# Design review: a nanobody against a calcineurin-like phosphoesterase

The starting design is a 124-residue nanobody modelled against a calcineurin-like phosphoesterase domain-containing protein from unclassified candidate division NC10.

Target: MALRVLAVADIHGHRALLRMIQQEMIQHTPDVTIVAGDLTSYGDAVEVQRVLDAIPGRVLAIPGNLDLRRAFDAGIAKSHAESLVGKQIEIRGMRIAGLFDQLTACEILVVHEPPVGLLDDVGRGRHIGFPEHFRALDRLRPRVLLCGHCHESPGVVTYGGTTVVNCTLGSGGHGALVELDGDLVAARLL

Starting design: QVQLVESGGGLVQAGGSLRLSCAASERLSDNYLVGWFRQAPGKEREFVAAILLSYDFTDYADSVKGRFTISRDNNKNTISLQMNSLKPEDTAVYYCAAHEFPSRKFSERGEYHWGQGTQVTVSS

Here is the predicted structure of the unmutated complex.
Amino acid sequence: MALRVLAVADIHGHRALLRMIQQEMIQHTPDVTIVAGDLTSYGDAVEVQRVLDAIPGRVLAIPGNLDLRRAFDAGIAKSHAESLVGKQIEIRGMRIAGLFDQLTACEILVVHEPPVGLLDDVGRGRHIGFPEHFRALDRLRPRVLLCGHCHESPGVVTYGGTTVVNCTLGSGGHGALVELDGDLVAARLL
Amino acid sequence: QVQLVESGGGLVQAGGSLRLSCAASERLSDNYLVGWFRQAPGKEREFVAAILLSYDFTDYADSVKGRFTISRDNNKNTISLQMNSLKPEDTAVYYCAAHEFPSRKFSERGEYHWGQGTQVTVSS
């Protein structure tokens, strides 16, 4: 069973970025769209819902550092999207999870801030990733880790058998397409 | 299973216009993408235009931007392609296609459902 993921982050409520997501959906017909945080810049629940409902199909999301947690929780509950906060969802045999203490395994781990040292350079070797997210990557060894936050370092790298993807839409990014098929992982920026 | 029927093809002189219609056998939910594709003899099928029904968001191939407009009729389950300023290079069989994205209830990957096609011929 194969899974095709459109991965994005850092929409910050921008309608132009929502239109770009819609264009990528037309081109790639994903099974699921995953939003790795920063749906808004301090938006309320109505704004959160508006952003999520602009993306058709199956949508999974976590909040980012600019998403107010109460607004995110209230907005996503009213949308057609599903929260990964504190839980895991299985699609086509692949376990997709946000990070929480009791998580023991998943194929796709979704965090907002990158693991420290991976796709987190904001320029001249200044790394802004989270040590906690690196420890989670090392403990869980997912097949894929999705993140955003660092607009300066969109990309795809491999660490310890994990494909790490910074799928930020910031600074002209278009997100990423990630395909899992049996043991194969293919990821690329759009 | 959704069935799609194209109509409105025909012969037209260069610079002319045609309006293609795609009728769906049942109401399409907002979870659908509907597109127009075309295939000229000896060439691969190519994308022309599409509409996401959740927002009526539209996109176009570069070769038709500004000349073609995709739209839907509310409450009729019909997707139309208005083709203006037609060129001989637009000559092709035009196909309507629909794709339903997975949802919480139905996680199965949808395939495109294709119509039978309608011939458009643009004479010089």
């Amino acid at each position: 069973m194969a899974l095709r993921v459109l991965a994005v982050a850092d929409i910050h409520g921008h309608r132009a970025l929502l239109r770009m997501i819609q264009q990528e959906m037309i081109q790639h017909t994903p099974d699921v769209t995953i939003v790795a945080g920063d749906l808004t810049s301090y938006g309320d629940a109505v704004e959160v819902q508006r952003v999520l409902d602009a993306i058709p199909g199956r949508v999974l999301a976590i909040p980012g550092n600019l998403d107010l947690r109460r607004a995110f929780d209230a907005g996503i509950a009213k949308s057609h999207a599903e929260s990964l906060v504190g839980k895991q969802i299985e699609i086509r045999g692949m376990r997709i999870a946000g990070l929480f203490d009791q998580l023991t395994a998943c194929e796709i781990l979704v965090v907002h801030e990158p693991p420290v040292g991976l796709l987190d350079d904001v320029g001249r070797g200044r790394h802004i990733g989270f040590p906690e997210h690196f420890r989670a990557l090392d403990r869980l060894r997912p097949r894929v880790l999705l993140c955003g936050h660092c607009h300066e370092s969109p990309g795809v790298v491999t660490y310890g058998g994990t494909t790490v993807v910074n799928c930020t839409l910031g600074s002209g990014g278009h997100g990423a397409l990630v395909e899992l098929d049996g043991d194969l992982v293919a990821a690329r920026l759009l | 299973q959704v069935q799609l029927v194209e109509s409105g093809g025909g012969l037209v002189q260069a610079g002319g216009s045609l309006r293609l219609s795609c009728a769906a056998s049942e109401r399409l939910s907002d979870n659908y993408l509907v597109g127009w594709f075309r295939q000229a003899p000896g060439k691969e099928r190519e994308f022309v235009a599409a509409i996401l029904l959740s927002y009526d968001f539209t996109d176009y191939a570069d070769s038709v931007k500004g000349r073609f407009t995709i739209s839907r009729d509310n409450n009729k389950n019909t997707i139309s392609l208005q083709m203006n300023s037609l060129k001989p290079e637009d000559t092709a069989v035009y196909y309507c296609a629909a794709h339903e994205f997975p949802s919480r209830k139905f996680s199965e990957r949808g395939e495109y459902h294709w119509g039978q096609g309608t011939q458009v011929t643009v004479s010089s």

Structures and outcomes alike are computed predictions, not measurements. Numbering is sequential along each chain and follows no antibody scheme.

Binder L33, F47, A50, L52 and F57 gather around I26 on a target helix, while binder N31 hydrogen-bonds to the backbone of target G57. CDR3 lies across neighbouring target loops, meeting T29, D31, R58 and E82.

## Trial 1: Y55G

If Y55G is made, the nanobody is predicted to bind far worse. In CDR2, Y55 rests against target D53 and A54. Glycine removes the ring and loosens the backbone, but the variant has no reliable pose to show whether either change is responsible.

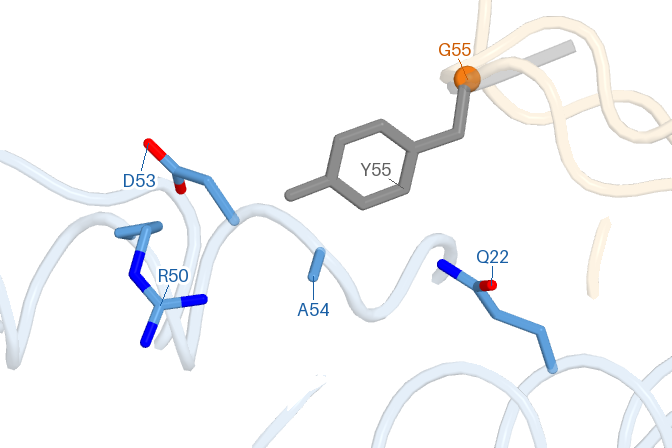
Y55G overlaid on the earlier pose near target Q22, D53 and A54, with the old side chain gray, the new residue orange and target residues blue. Only one of the repeated predictions is pictured each time, with dashes for its possible hydrogen bonds; the discussion ignores those that don't recur across predictions.

## Trial 2: L52F, R104E, R109K

Together, L52F, R104E and R109K greatly weaken predicted binding. Binder L52 originally touches target Q22, I26 and P56, binder R104 lies against target E82, and binder R109 forms a salt bridge with target D31. The new contacts are uncertain. Crowding by phenylalanine or repulsion between glutamates could contribute, but neither is isolated.

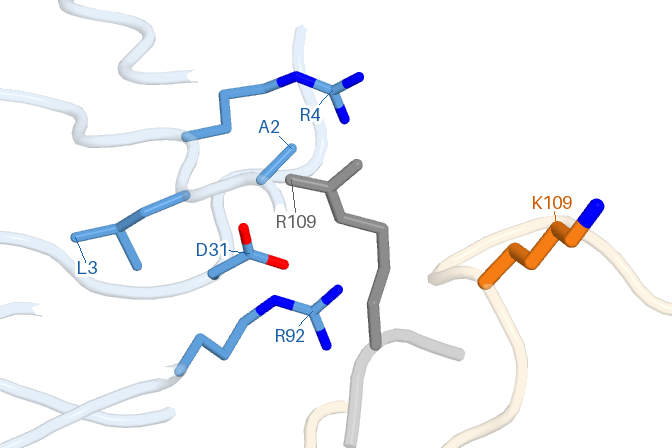
R109K overlaid on the earlier pose, near target R4, D31 and R92.

## Trial 3: R104G, K105A, F106Y

What R104G, K105A and F106Y do is sharply reduce modelled binding. Of these CDR3 residues, only R104 has steady contacts beforehand, including hydrogen bonds to the backbone of target H80 and A81. Losing the arginine may matter, as may a change in loop shape; the variant cannot be placed confidently.

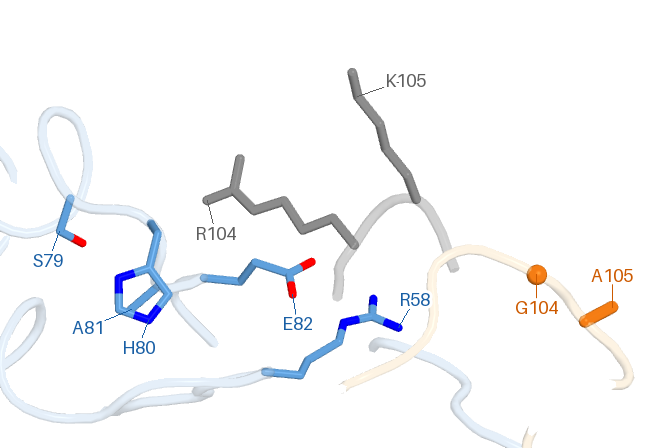
R104G and K105A overlaid on the earlier pose, near target H80, A81 and E82.

## Trial 4: D59N

When D59N is introduced, predicted binding is weakened. In CDR2, D59 hydrogen-bonds to target Q23. Asparagine is similar in size but neutral, so it may accept that bond less strongly, although its own contacts are unresolved.

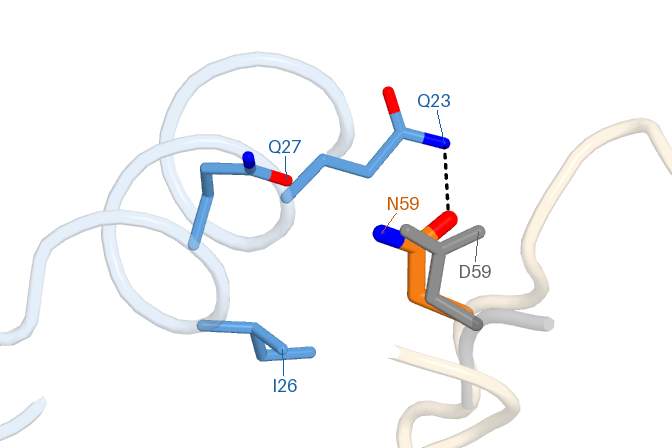
D59N beside target Q23, I26 and Q27.

## Trial 5: Y112L

With Y112L, the nanobody is expected to bind far worse. Y112, late in CDR3, leans on target T29. No dependable pose emerges with leucine, which suggests that hydrophobicity alone cannot replace tyrosine's flat ring or hydroxyl.

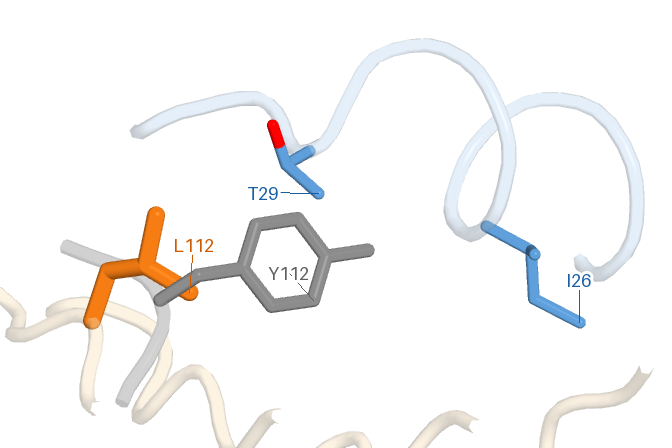
Y112L beside target I26 and T29.

## Trial 6: L52D, P102I, S103N

Combining L52D, P102I and S103N severely weakens computed binding and leaves the pose uncertain. Beforehand, binder P102 touches target D31 and shares a backbone hydrogen bond with target R58, which binder S103 only grazes. Replacing proline may loosen CDR3, and L52D would put a charge against hydrophobic target I26. Either could be costly.

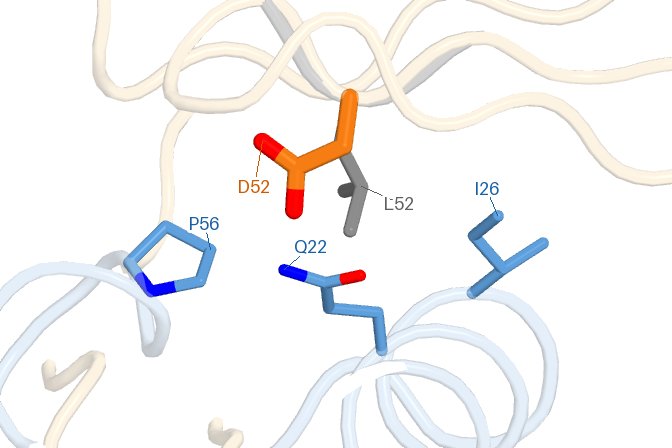
L52D overlaid on the earlier pose, near target Q22, I26 and P56.

## Trial 7: F101V

The effect of F101V is a large drop in predicted binding. In CDR3, F101 reaches target M25, T29 and G57. Valine is probably too short to span that surface, though there is no trustworthy pose to confirm it.

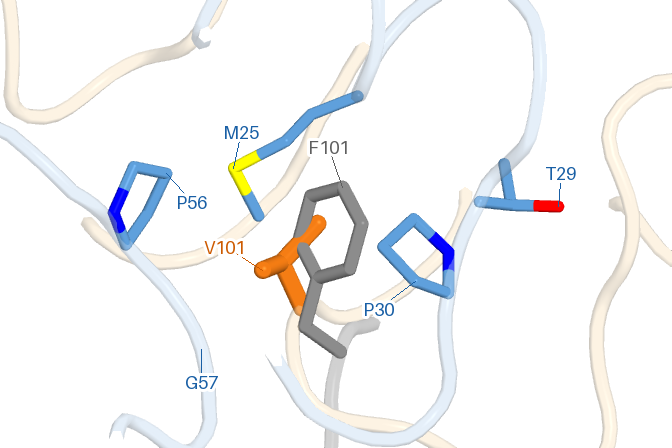
F101V overlaid on the earlier pose, near target M25, T29 and G57.

## Trial 8: L33A, H99Y, F106S

When L33A, H99Y and F106S enter the starting design, predicted binding improves, and all three carry forward. In CDR1, alanine gives up leucine's contact with target I26. Binder Y99 rests on target T29 as histidine did, and binder position 106 has no steady contact before or after.

Elsewhere, binder F101 trades target T29 for P56, and binder R109 shifts its packing from target R4 to A2. CDR3 may be settling more favourably, but no single edit can take the credit.

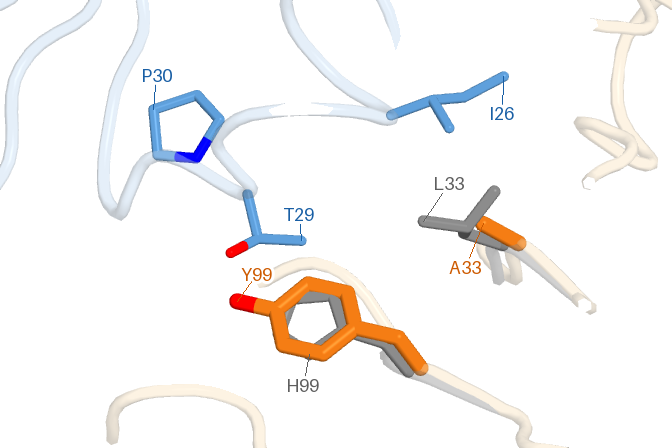
H99Y and L33A beside target I26, T29 and P30.

## Trial 9: L52Q

If L52Q is made in the new best design, it is predicted to bind far worse. Leucine sits against target Q22 and I26, whereas the glutamine variant finds no convincing placement. A polar amide is probably a poor partner for the target's isoleucine.

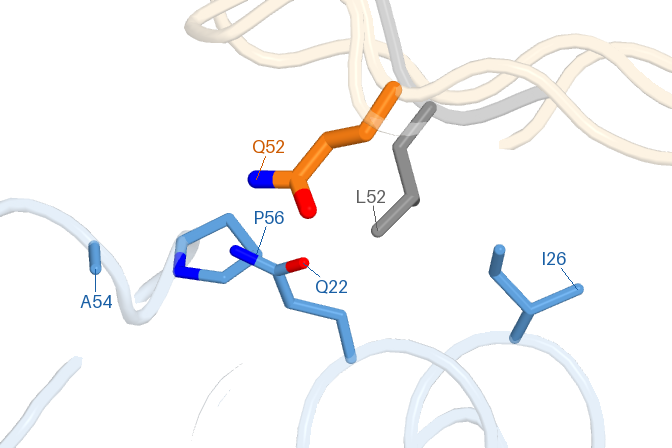
L52Q beside target Q22, I26 and P56.

## Trial 10: Y55G

Made in the best design so far, Y55G strengthens predicted binding and is kept. Here the tyrosine hydrogen-bonds to the backbone of target D53 and A54, while glycine makes no lasting contact. Binder R109 gains packing against target R92, and binder S107 loses its backbone hydrogen bond to that residue.

These contacts do not readily explain the gain. The contrast with trial 1 shows that this edit's effect depends on the background, which differs only by the edits of trial 8.

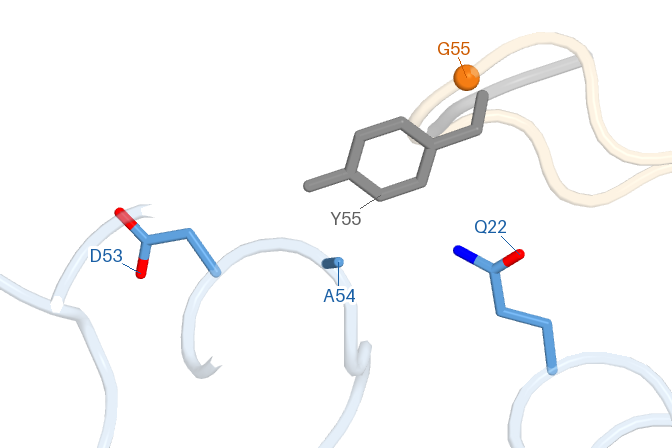
Y55G beside target Q22, D53 and A54.

## Trial 11: R109G

What R109G does is reduce modelled binding. The arginine forms a salt bridge with target D31 and a hydrogen bond to the backbone of target A2; glycine keeps neither. Its contacts apparently outweigh any repulsion from nearby target R4 and R92.

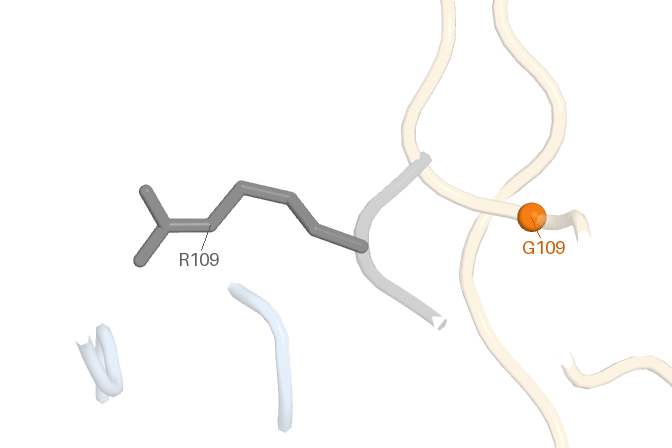
R109G with the old binder overlaid on the new pose, where no target residue is close enough to be drawn.

## Trial 12: L52T, S54H, Y99T

When L52T, S54H and Y99T are introduced, computed binding falls steeply. Beforehand, binder L52 meets target Q22, I26 and P56, binder S54 brushes target P56, and binder Y99 covers target T29. The smaller threonines may pack less well, but grouped edits and an uncertain pose leave the cause open.

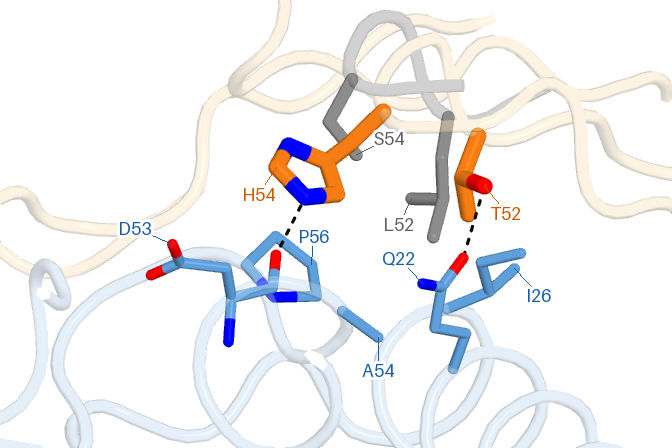
L52T and S54H beside target Q22, I26 and P56.

## Trial 13: P102Y, S103D, R109E

With P102Y, S103D and R109E, the nanobody is expected to bind far worse. The original residues face target D31 and R58, and their replacements cannot be located reliably. Glutamate could turn the salt bridge with target D31 into repulsion, while tyrosine could crowd the space that proline fills.

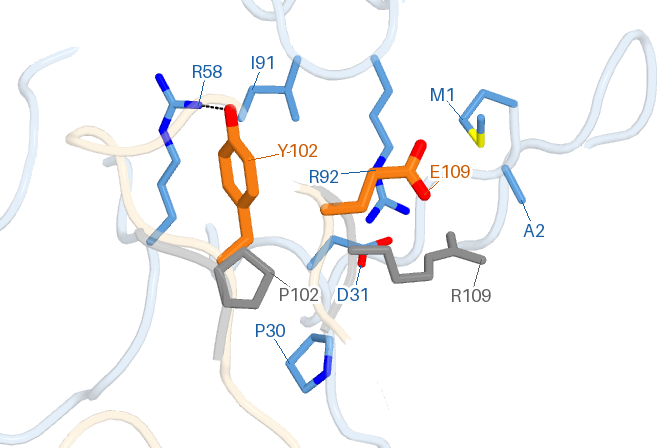
R109E and P102Y beside target A2, D31, R58 and R92.

## Trial 14: P102A, R104S, S107F

P102A, R104S and S107F together greatly weaken predicted binding. Binder A102 keeps the backbone hydrogen bond with target R58 but loses proline's packing against target D31. Binder R104 by now forms a salt bridge with target E82, which serine only skims. Binder F107 loses serine's faint contact with target R92. The lost packing and charge pairing are plausible causes, though they cannot be separated.

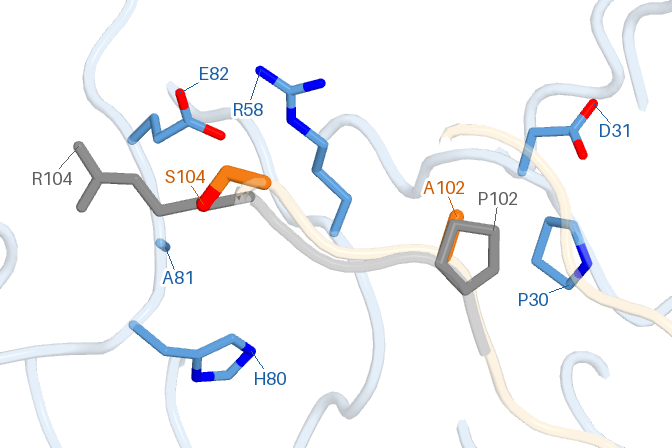
R104S and P102A beside target D31, R58 and E82.

## Trial 15: F101M

The effect of F101M is to reduce predicted binding. Methionine keeps the contacts with target P56 and G57 but misses M25. Binder Y99 and Y112 gain hydrogen bonds to the backbone of target P30 and I26 respectively, while binder N31 loses its bond to target G57. Taken with F101V, this suggests that the site prefers a broad aromatic ring.

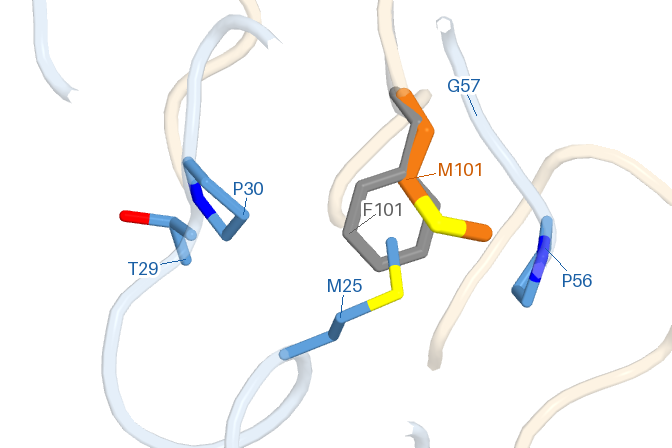
F101M beside target M25, P56 and G57.

## Trial 16: L52I

When L52I is introduced into the best design so far, predicted binding is essentially unchanged, and leucine stays. Isoleucine touches the same target residues, Q22, I26 and P56, consistent with a site that accepts hydrophobic side chains of this size. The hydrogen-bond changes of trial 15 recur, so they alone are unlikely to explain that trial's loss. Binder R104 also gains contact with target R58.

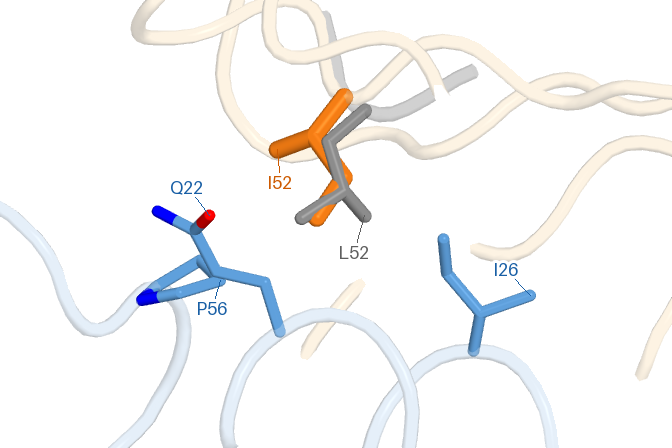
L52I beside target Q22, I26 and P56.

## Final design: L33A, Y55G, H99Y, F106S

The best design overall comes from trial 10. It is predicted to bind far better than the start, with moderate confidence in the modelled interface.

Final design: QVQLVESGGGLVQAGGSLRLSCAASERLSDNYAVGWFRQAPGKEREFVAAILLSGDFTDYADSVKGRFTISRDNNKNTISLQMNSLKPEDTAVYYCAAYEFPSRKSSERGEYHWGQGTQVTVSS

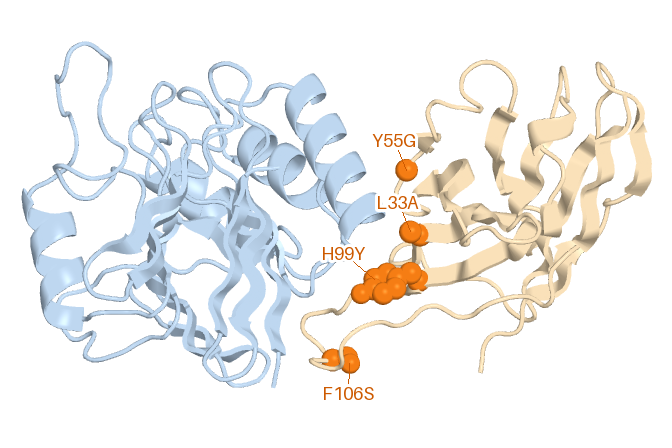
The whole final complex, with the target pale blue, the binder pale orange and the side chains that differ from the start as orange spheres.

## What this target wants from a binder

At the target helix, the predictions favor hydrophobic cover for I26 from binder F47, A50, L52 and F57. Of these, only position 52 is tested, and leucine or isoleucine suits it. Aspartate is preferred to asparagine at binder position 59, facing target Q23.

In CDR3, the predictions favor aromatic side chains: F101 against target M25, P56 and G57, and Y112 against target T29. They also favor binder R109 opposite target D31. Binder Y99 on target T29, binder P102 by target D31 and R58, and binder R104 at target E82 look worth keeping, though their evidence comes only from combined edits.

The predictions disfavor polar residues at binder position 52, replacing the rings at 101 or 112, and removing the arginines that pair with target acids. Not every contact needs preserving: the best design does without those of binder L33 and Y55, although glycine at 55 is favored only once L33A, H99Y and F106S are in place.